User: The target is the gp53-like domain-containing protein from Citrobacter freundii.

Target sequence: MFRRTLANQTTVGVINTVPVTFPVPFPVNCWGVFSTKSTWVQVTNSCEWVSNTGFTAQVMMNIAVDTNTSDAMFLAIGY

Starting minibinder: DPKLEELRKELYNGLSNITGLSEKIFTKKVIKLLEKYRAEFKELLKTSSEKEIIQYVISVLEYNIKEAKN

Modelled complex:
């Protein structure tokens, strides 16, 4: 498991994309990435385009606040 | 190895059922789920020809259990 601080848009409903690199790349393939918020900020996260080296996080703001970053925890499994 | 692929799918499905929970609840369930599958992969290691892959997966599970407990 690892944490990342993701940049997000402050406009409700606008998706920001954030490249995420694994702490240690998988030699062959990543089976999947699972995430949960580690923040009070109401955002929705998804993990897209998963490779052996990382993925793209998509982050969408759900409330009208000026916070432009949000923390998330990730779990990546592979070989 | 079809048994390796079956365990992979089961682990993936188990993790998919606990995503989106609060950080505290997610972390507790991850520890229990990963400990269960670590034991199942260790049993598979005894009979599978794909020992290097299974050993690597076990070490990934152990890493994630340790990080989740921190």
């Amino acid at each position: 498991m690892f944490r990342r601080t993701l940049a997000n848009q402050t406009t409700v409903g606008v998706i920001n994309t954030v490249p995420v690199t694994f702490p240690v790349p998988f030699p062959v393939n990543c089976w999947g990435v699972f995430s949960t918020k580690s923040t009070w900020v109401q955002v929705t996260n998804s993990c897209e385009w998963v490779s052996n080296t990382g993925f793209t996080a998509q982050v969408m703001m759900n409330i009208a606040v000026d916070t432009n970053t949000s923390d998330a925890m990730f779990l990546a499994i592979g070989y | 190895d079809p048994k390796l692929e079956e365990l992979r799918k089961e682990l993936y499905n188990g993790l998919s059922n606990i995503t989106g929970l609060s950080e505290k609840i997610f972390t507790k369930k991850v520890i229990k789920l990963l400990e269960k599958y670590r034991a199942e992969f260790k049993e598979l290691l005894k009979t599978s020809s794909e020992k290097e892959i299974i050993q690597y997966v076990i070490s990934v599970l152990e890493y994630n259990i340790k990080e989740a407990k921190n």

Expert: Every structure described here, and every gain, loss or lack of change, is a computational estimate rather than a measurement.

User: What does L15A do to the binder?

Expert: It is predicted to diminish binding. In helix 1, L15 rests against the target's F34, L75 and I77. With alanine, the binder has no reliable placement, probably because a methyl group covers too little of that hydrophobic patch.

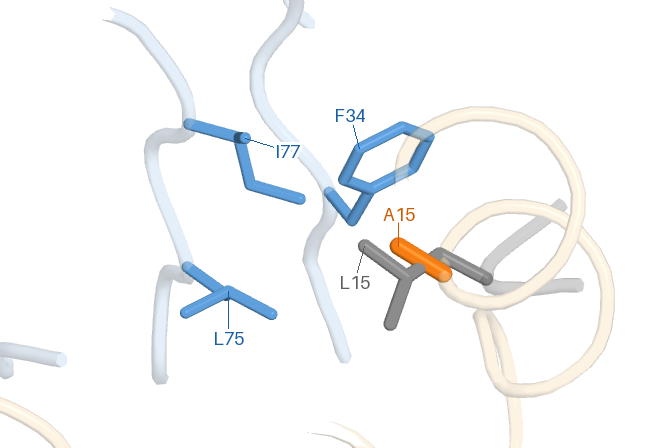
L15A beside target F34, L75 and I77, with the old side chain gray, the new one orange and target residues blue. Dashes in these pictures mark polar contacts in a single prediction; a bond that most other predictions lack is treated as absent in the text.

User: How about G20R, E23V, L34V and F41I together?

Expert: This mutant underperforms badly in silico, and its position becomes uncertain. In helix 2, E23 forms a salt bridge with target R3 and a hydrogen bond with S38, and valine can make neither. That is a plausible cause, though F41I also removes a ring lying against target W31.

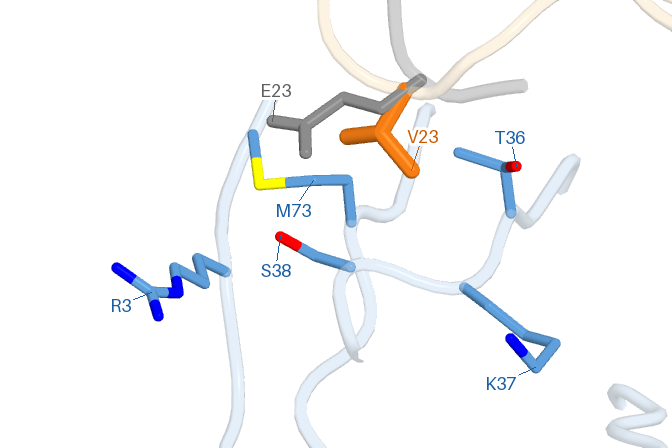
E23V with target R3, T36, K37, S38 and M73.

User: And S22V, F26R, I53V and E67D?

Expert: They are predicted to diminish binding sharply, leaving no dependable binding mode. The binder's F26, in helix 2, lies against target M1 and T36, where a charged arginine may fit poorly. The shorter V53 and D67 could also fall short of target Y79 and M1, respectively.

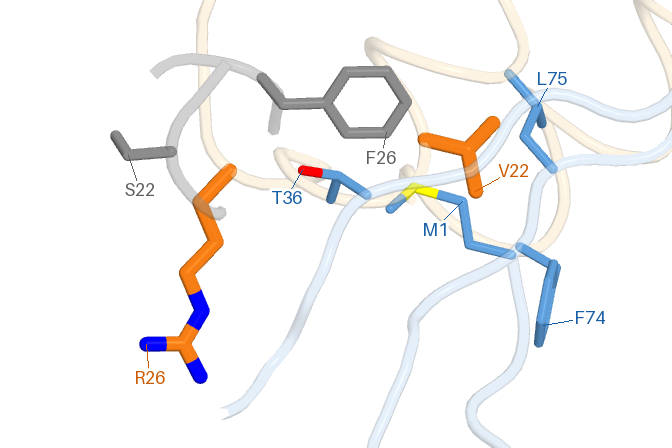
F26R and S22V laid onto the baseline's pose, with target M1, T36, F74 and L75.

User: What happens with F26W in the binder?

Expert: It is predicted to boost binding, and the mutant becomes the baseline. Tryptophan keeps the contacts with target M1 and T36 and also reaches F34, S35 and L75. Its larger ring system seems to cover this surface better, although the binder's V30 loses touch with L75.

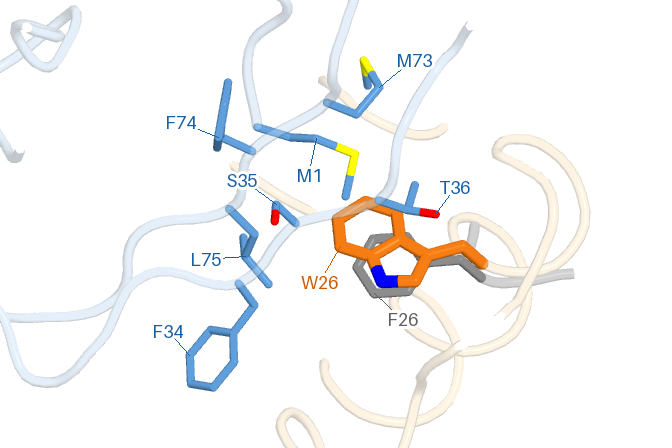
F26W with target M1, F34, S35, T36, M73, F74 and L75.

User: What about L21R, S22T, I53S and V57L?

Expert: The mutant underperforms the baseline in silico. The backbone hydrogen bond from loop residue 21 to target T36 disappears. In helix 3, S53 only grazes target Y79, and L57 keeps W31 but gives up Y79. Either the loop's loss or the thinner hydrophobic cover could be responsible.

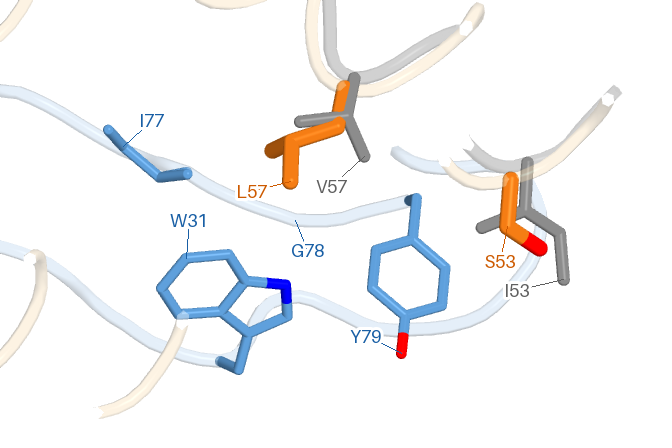
V57L and I53S with target W31, I77, G78 and Y79.

User: How do L15V, E23R, T27D and V60W fare?

Expert: They are predicted to diminish binding greatly, and the binder cannot be placed with confidence. R23 would bring a positive charge up to target R3, replacing attraction with repulsion. Tryptophan may also be too bulky where V60, in helix 3, meets the target's F26 and I77.

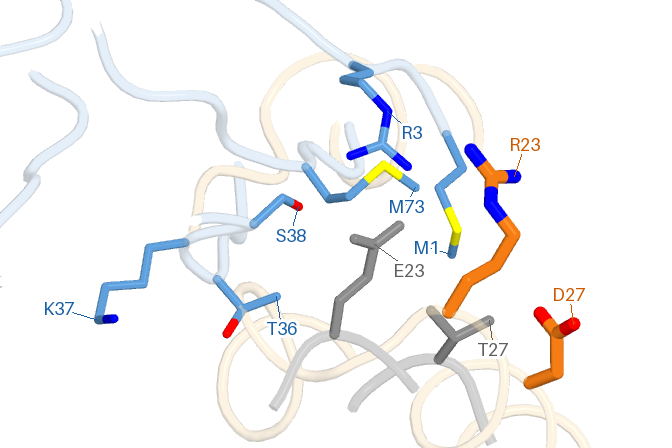
E23R and T27D laid onto the baseline's pose, with target M1, R3, T36, K37, S38 and M73.

User: And L15A combined with T19Q, S22P and T27I?

Expert: This mutant outperforms the baseline in silico, and all its edits carry forward. T19 has no lasting contact, whereas Q19 lies against target F34 and hydrogen-bonds to the S35 backbone. The neighboring G20 gains a backbone hydrogen bond to S35 too. P22 and I27 only brush the target, and A15 keeps F34 but loses L75. Since L15A alone is unfavorable on the starting design, the better-anchored loop may be compensating for it.

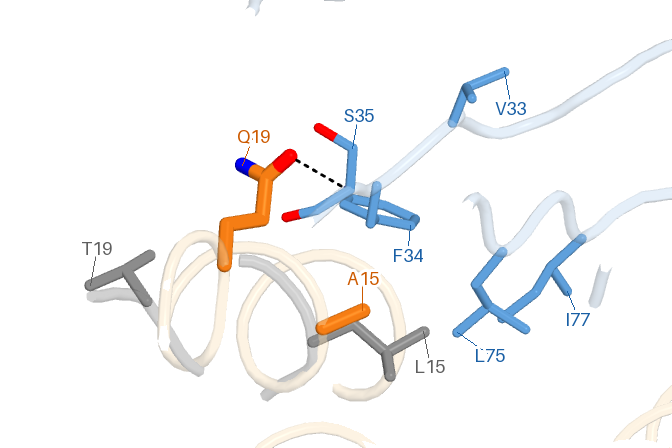
L15A and T19Q with target V33, F34, S35, L75 and I77.

User: What do E23Y, W26H, V60I and N64V do?

Expert: A steep drop in binding is predicted, with no settled position on the target. Y23 lacks the charge to pair with target R3, and H26 offers much less surface than tryptophan. In helix 3, V64 cannot reproduce the asparagine's hydrogen bond to the target's M1 backbone. Any of these could matter.

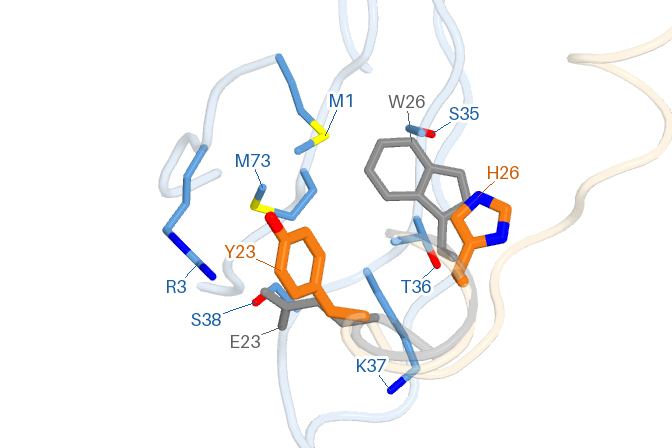
W26H and E23Y laid onto the baseline's pose, with target M1, R3, S35, T36, K37, S38 and M73.

User: How about Q19N, L21Y, L34I and V60L?

Expert: In silico, this mutant underperforms by a wide margin. N19 and Y21 preserve the hydrogen bonds to target S35 and T36, and L60 still meets the target's F26. Only I34, in helix 2, eases away from target L75, so the contacts do not explain a drop this large.

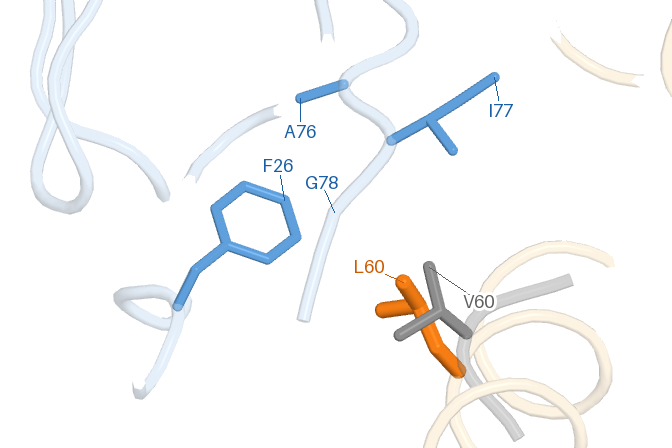
V60L with target F26, A76, I77 and G78.

User: And Y12F, A15S, Y63F and E67D?

Expert: They are predicted to diminish binding. In helix 1, F12 still touches target W31, G32 and F34, and S15 still touches F34. Positions 63 and 67 have little contact before or after. However, the unedited Q19 and G20 lose their hydrogen bonds to target S35, suggesting an indirect effect on the loop.

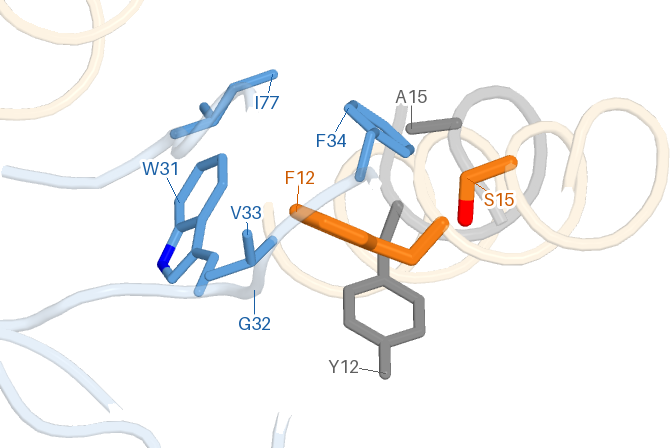
Y12F and A15S with target W31, G32, V33, F34 and I77.

User: What does L45K do?

Expert: It leaves predicted binding essentially unchanged, and the baseline keeps L45. Neither side chain at this helix 2 position makes lasting contact with the target, which probably explains why a charge is tolerated.

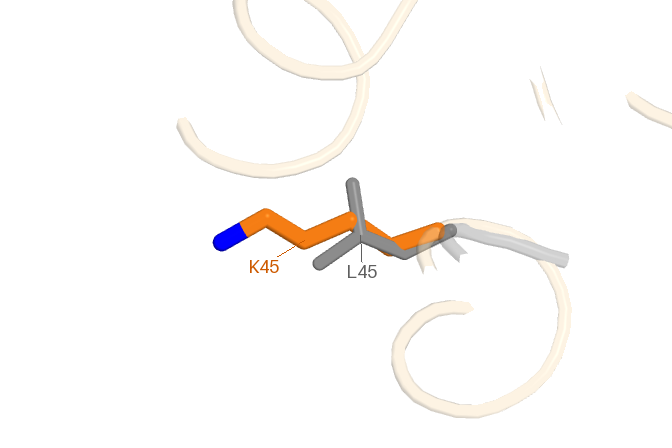
L45K, with no target residue close enough to be drawn.

User: What about S16N, E23V, L34Y and V57P?

Expert: The mutant underperforms severely in silico and has no trustworthy placement. Valine again removes the charge that pairs with target R3. Proline may also distort helix 3 where V57 meets target W31 and Y79, so the cause remains open.

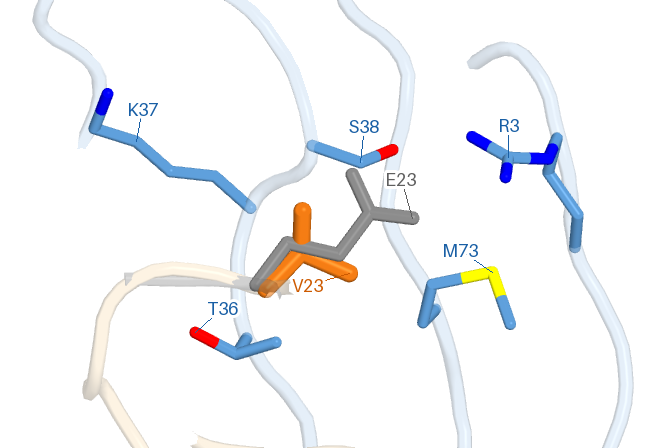
E23V with target R3, T36, K37, S38 and M73.

User: How do L11Y, E23Q, F41I and V57I fare?

Expert: Together they are predicted to diminish binding substantially, again with an uncertain binding mode. Q23 can hydrogen-bond but cannot form a salt bridge with target R3. The other edits reshape side chains that meet target I77 and W31, so the missing charge is only one suspect.

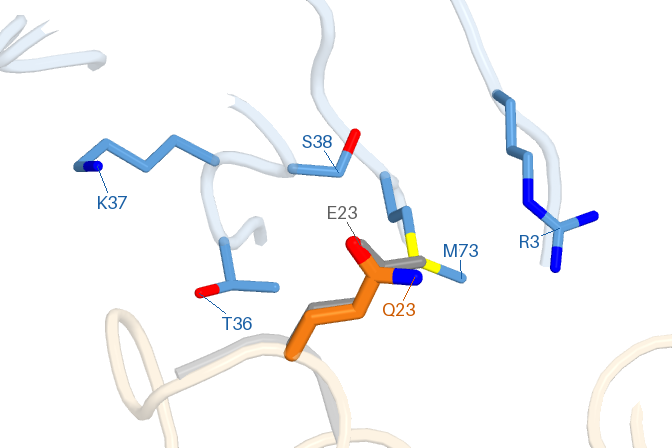
E23Q with target R3, T36, K37, S38 and M73.

User: And Y12I, A15L, L61F and E62D?

Expert: This combination is predicted to boost binding and becomes the baseline. The restored L15 reaches target L75 as well as F34. In helix 3, F61 settles against target I77, which leucine only skims. I12 keeps target W31 and F34 while losing G32, and D62 has no lasting contact. Fuller hydrophobic cover is a likely reason, though no edit can be credited alone.

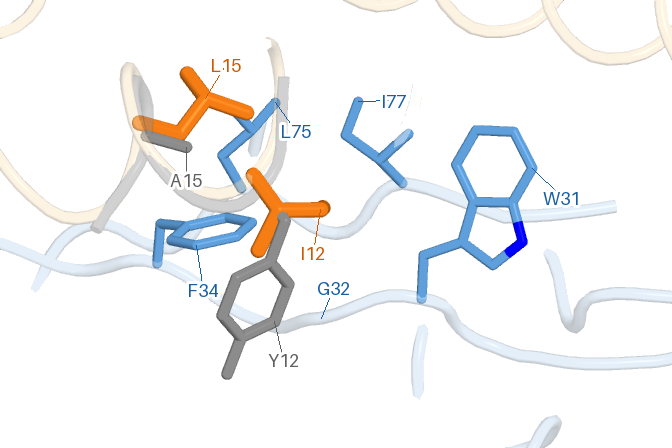
Y12I and A15L with target W31, G32, F34, L75 and I77.

User: What happens with I12D, W26R, Y56R and F61M?

Expert: The mutant underperforms heavily in silico. D12 loses target W31 and F34, R56 loses P27, and M61 hardly reaches I77. R26 hydrogen-bonds to target T36 and the K37 backbone but gives up tryptophan's broad contact, including M1, M73 and L75. The loop's G20 and L21 lose their hydrogen bonds too. Charged side chains appear to be poor substitutes on this largely hydrophobic face.

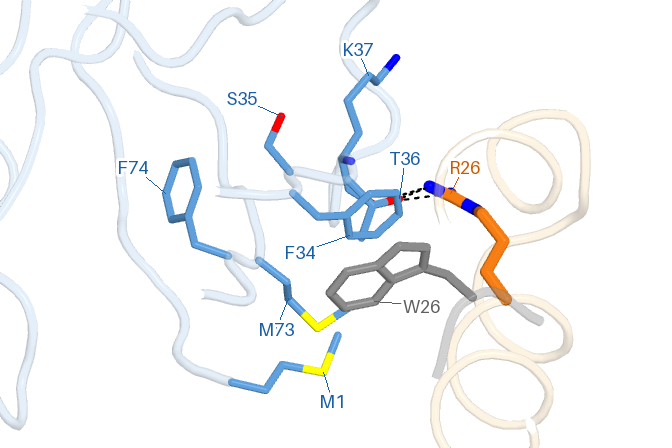
W26R with target M1, F34, S35, T36, K37, M73 and F74.

User: How about L15V, I53R, F61R and Y63V?

Expert: They are predicted to diminish binding markedly, and no reliable placement emerges. Arginines replace hydrophobic side chains facing target Y79 and I77, while V15 has less reach toward F34 and L75. Both changes could loosen the interface.

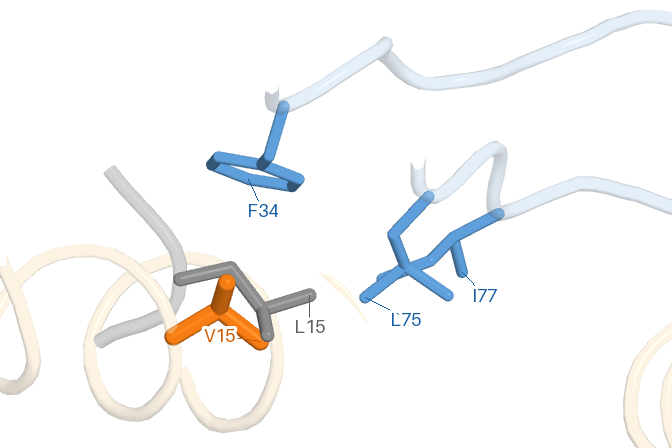
L15V with target F34, L75 and I77.

User: What does W26L do?

Expert: It is predicted to diminish binding drastically. Tryptophan spans target M1, S35, T36, M73, F74 and L75, whereas leucine retains only T36. The binder's I27 and A68 also lose target M1. This lone edit suggests that position 26 needs a broad ring as well as hydrophobicity.

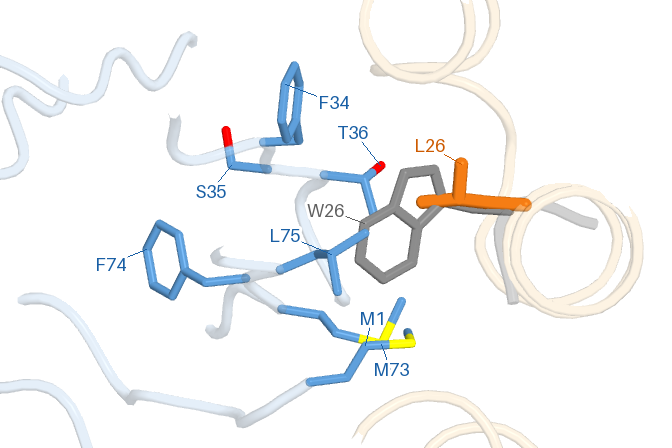
W26L with target M1, F34, S35, T36, M73, F74 and L75.

User: Which design comes out best overall?

Expert: The baseline carrying Y12I, T19Q, S22P, F26W, T27I, L61F and E62D, with leucine back at 15. It far outperforms the start in silico, and its predicted interface is confident.

Final sequence: DPKLEELRKELINGLSNIQGLPEKIWIKKVIKLLEKYRAEFKELLKTSSEKEIIQYVISVFDYNIKEAKN

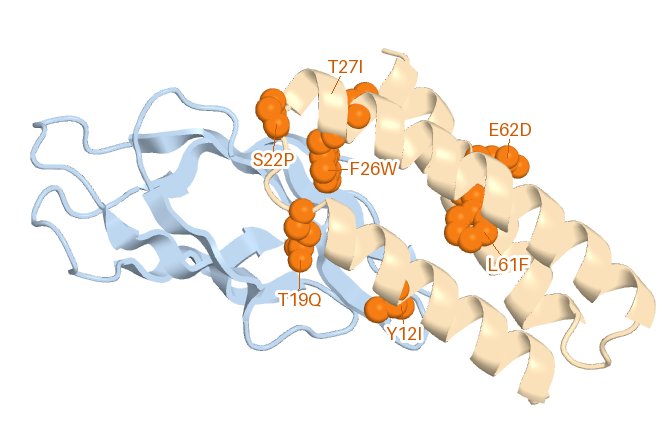
The final complex, with the target pale blue, the binder pale orange and side chains that differ from the start as orange spheres.

User: What does this target want from a binder?

Expert: The predictions favor broad hydrophobic cover of its strands, with hydrogen bonds alongside. The clearest evidence, from single edits, supports tryptophan at binder position 26, spanning target M1, T36 and L75, and leucine at 15, against F34 and L75.

The rest comes from combined edits and is less certain. The favored binder presents I12, F41 and V57 to target W31, V60 and F61 to I77, and I53 and Y56 to Y79. Its loop, Q19 through L21, hydrogen-bonds to target S35 and T36, while N64 holds the M1 backbone. E23 pairs with target R3, and every mutant replacing it fares far worse in silico.

The predictions argue against shrinking W26, removing the negative charge at 23, enlarging V60, disturbing the loop's hydrogen bonds, or placing charges on the hydrophobic face.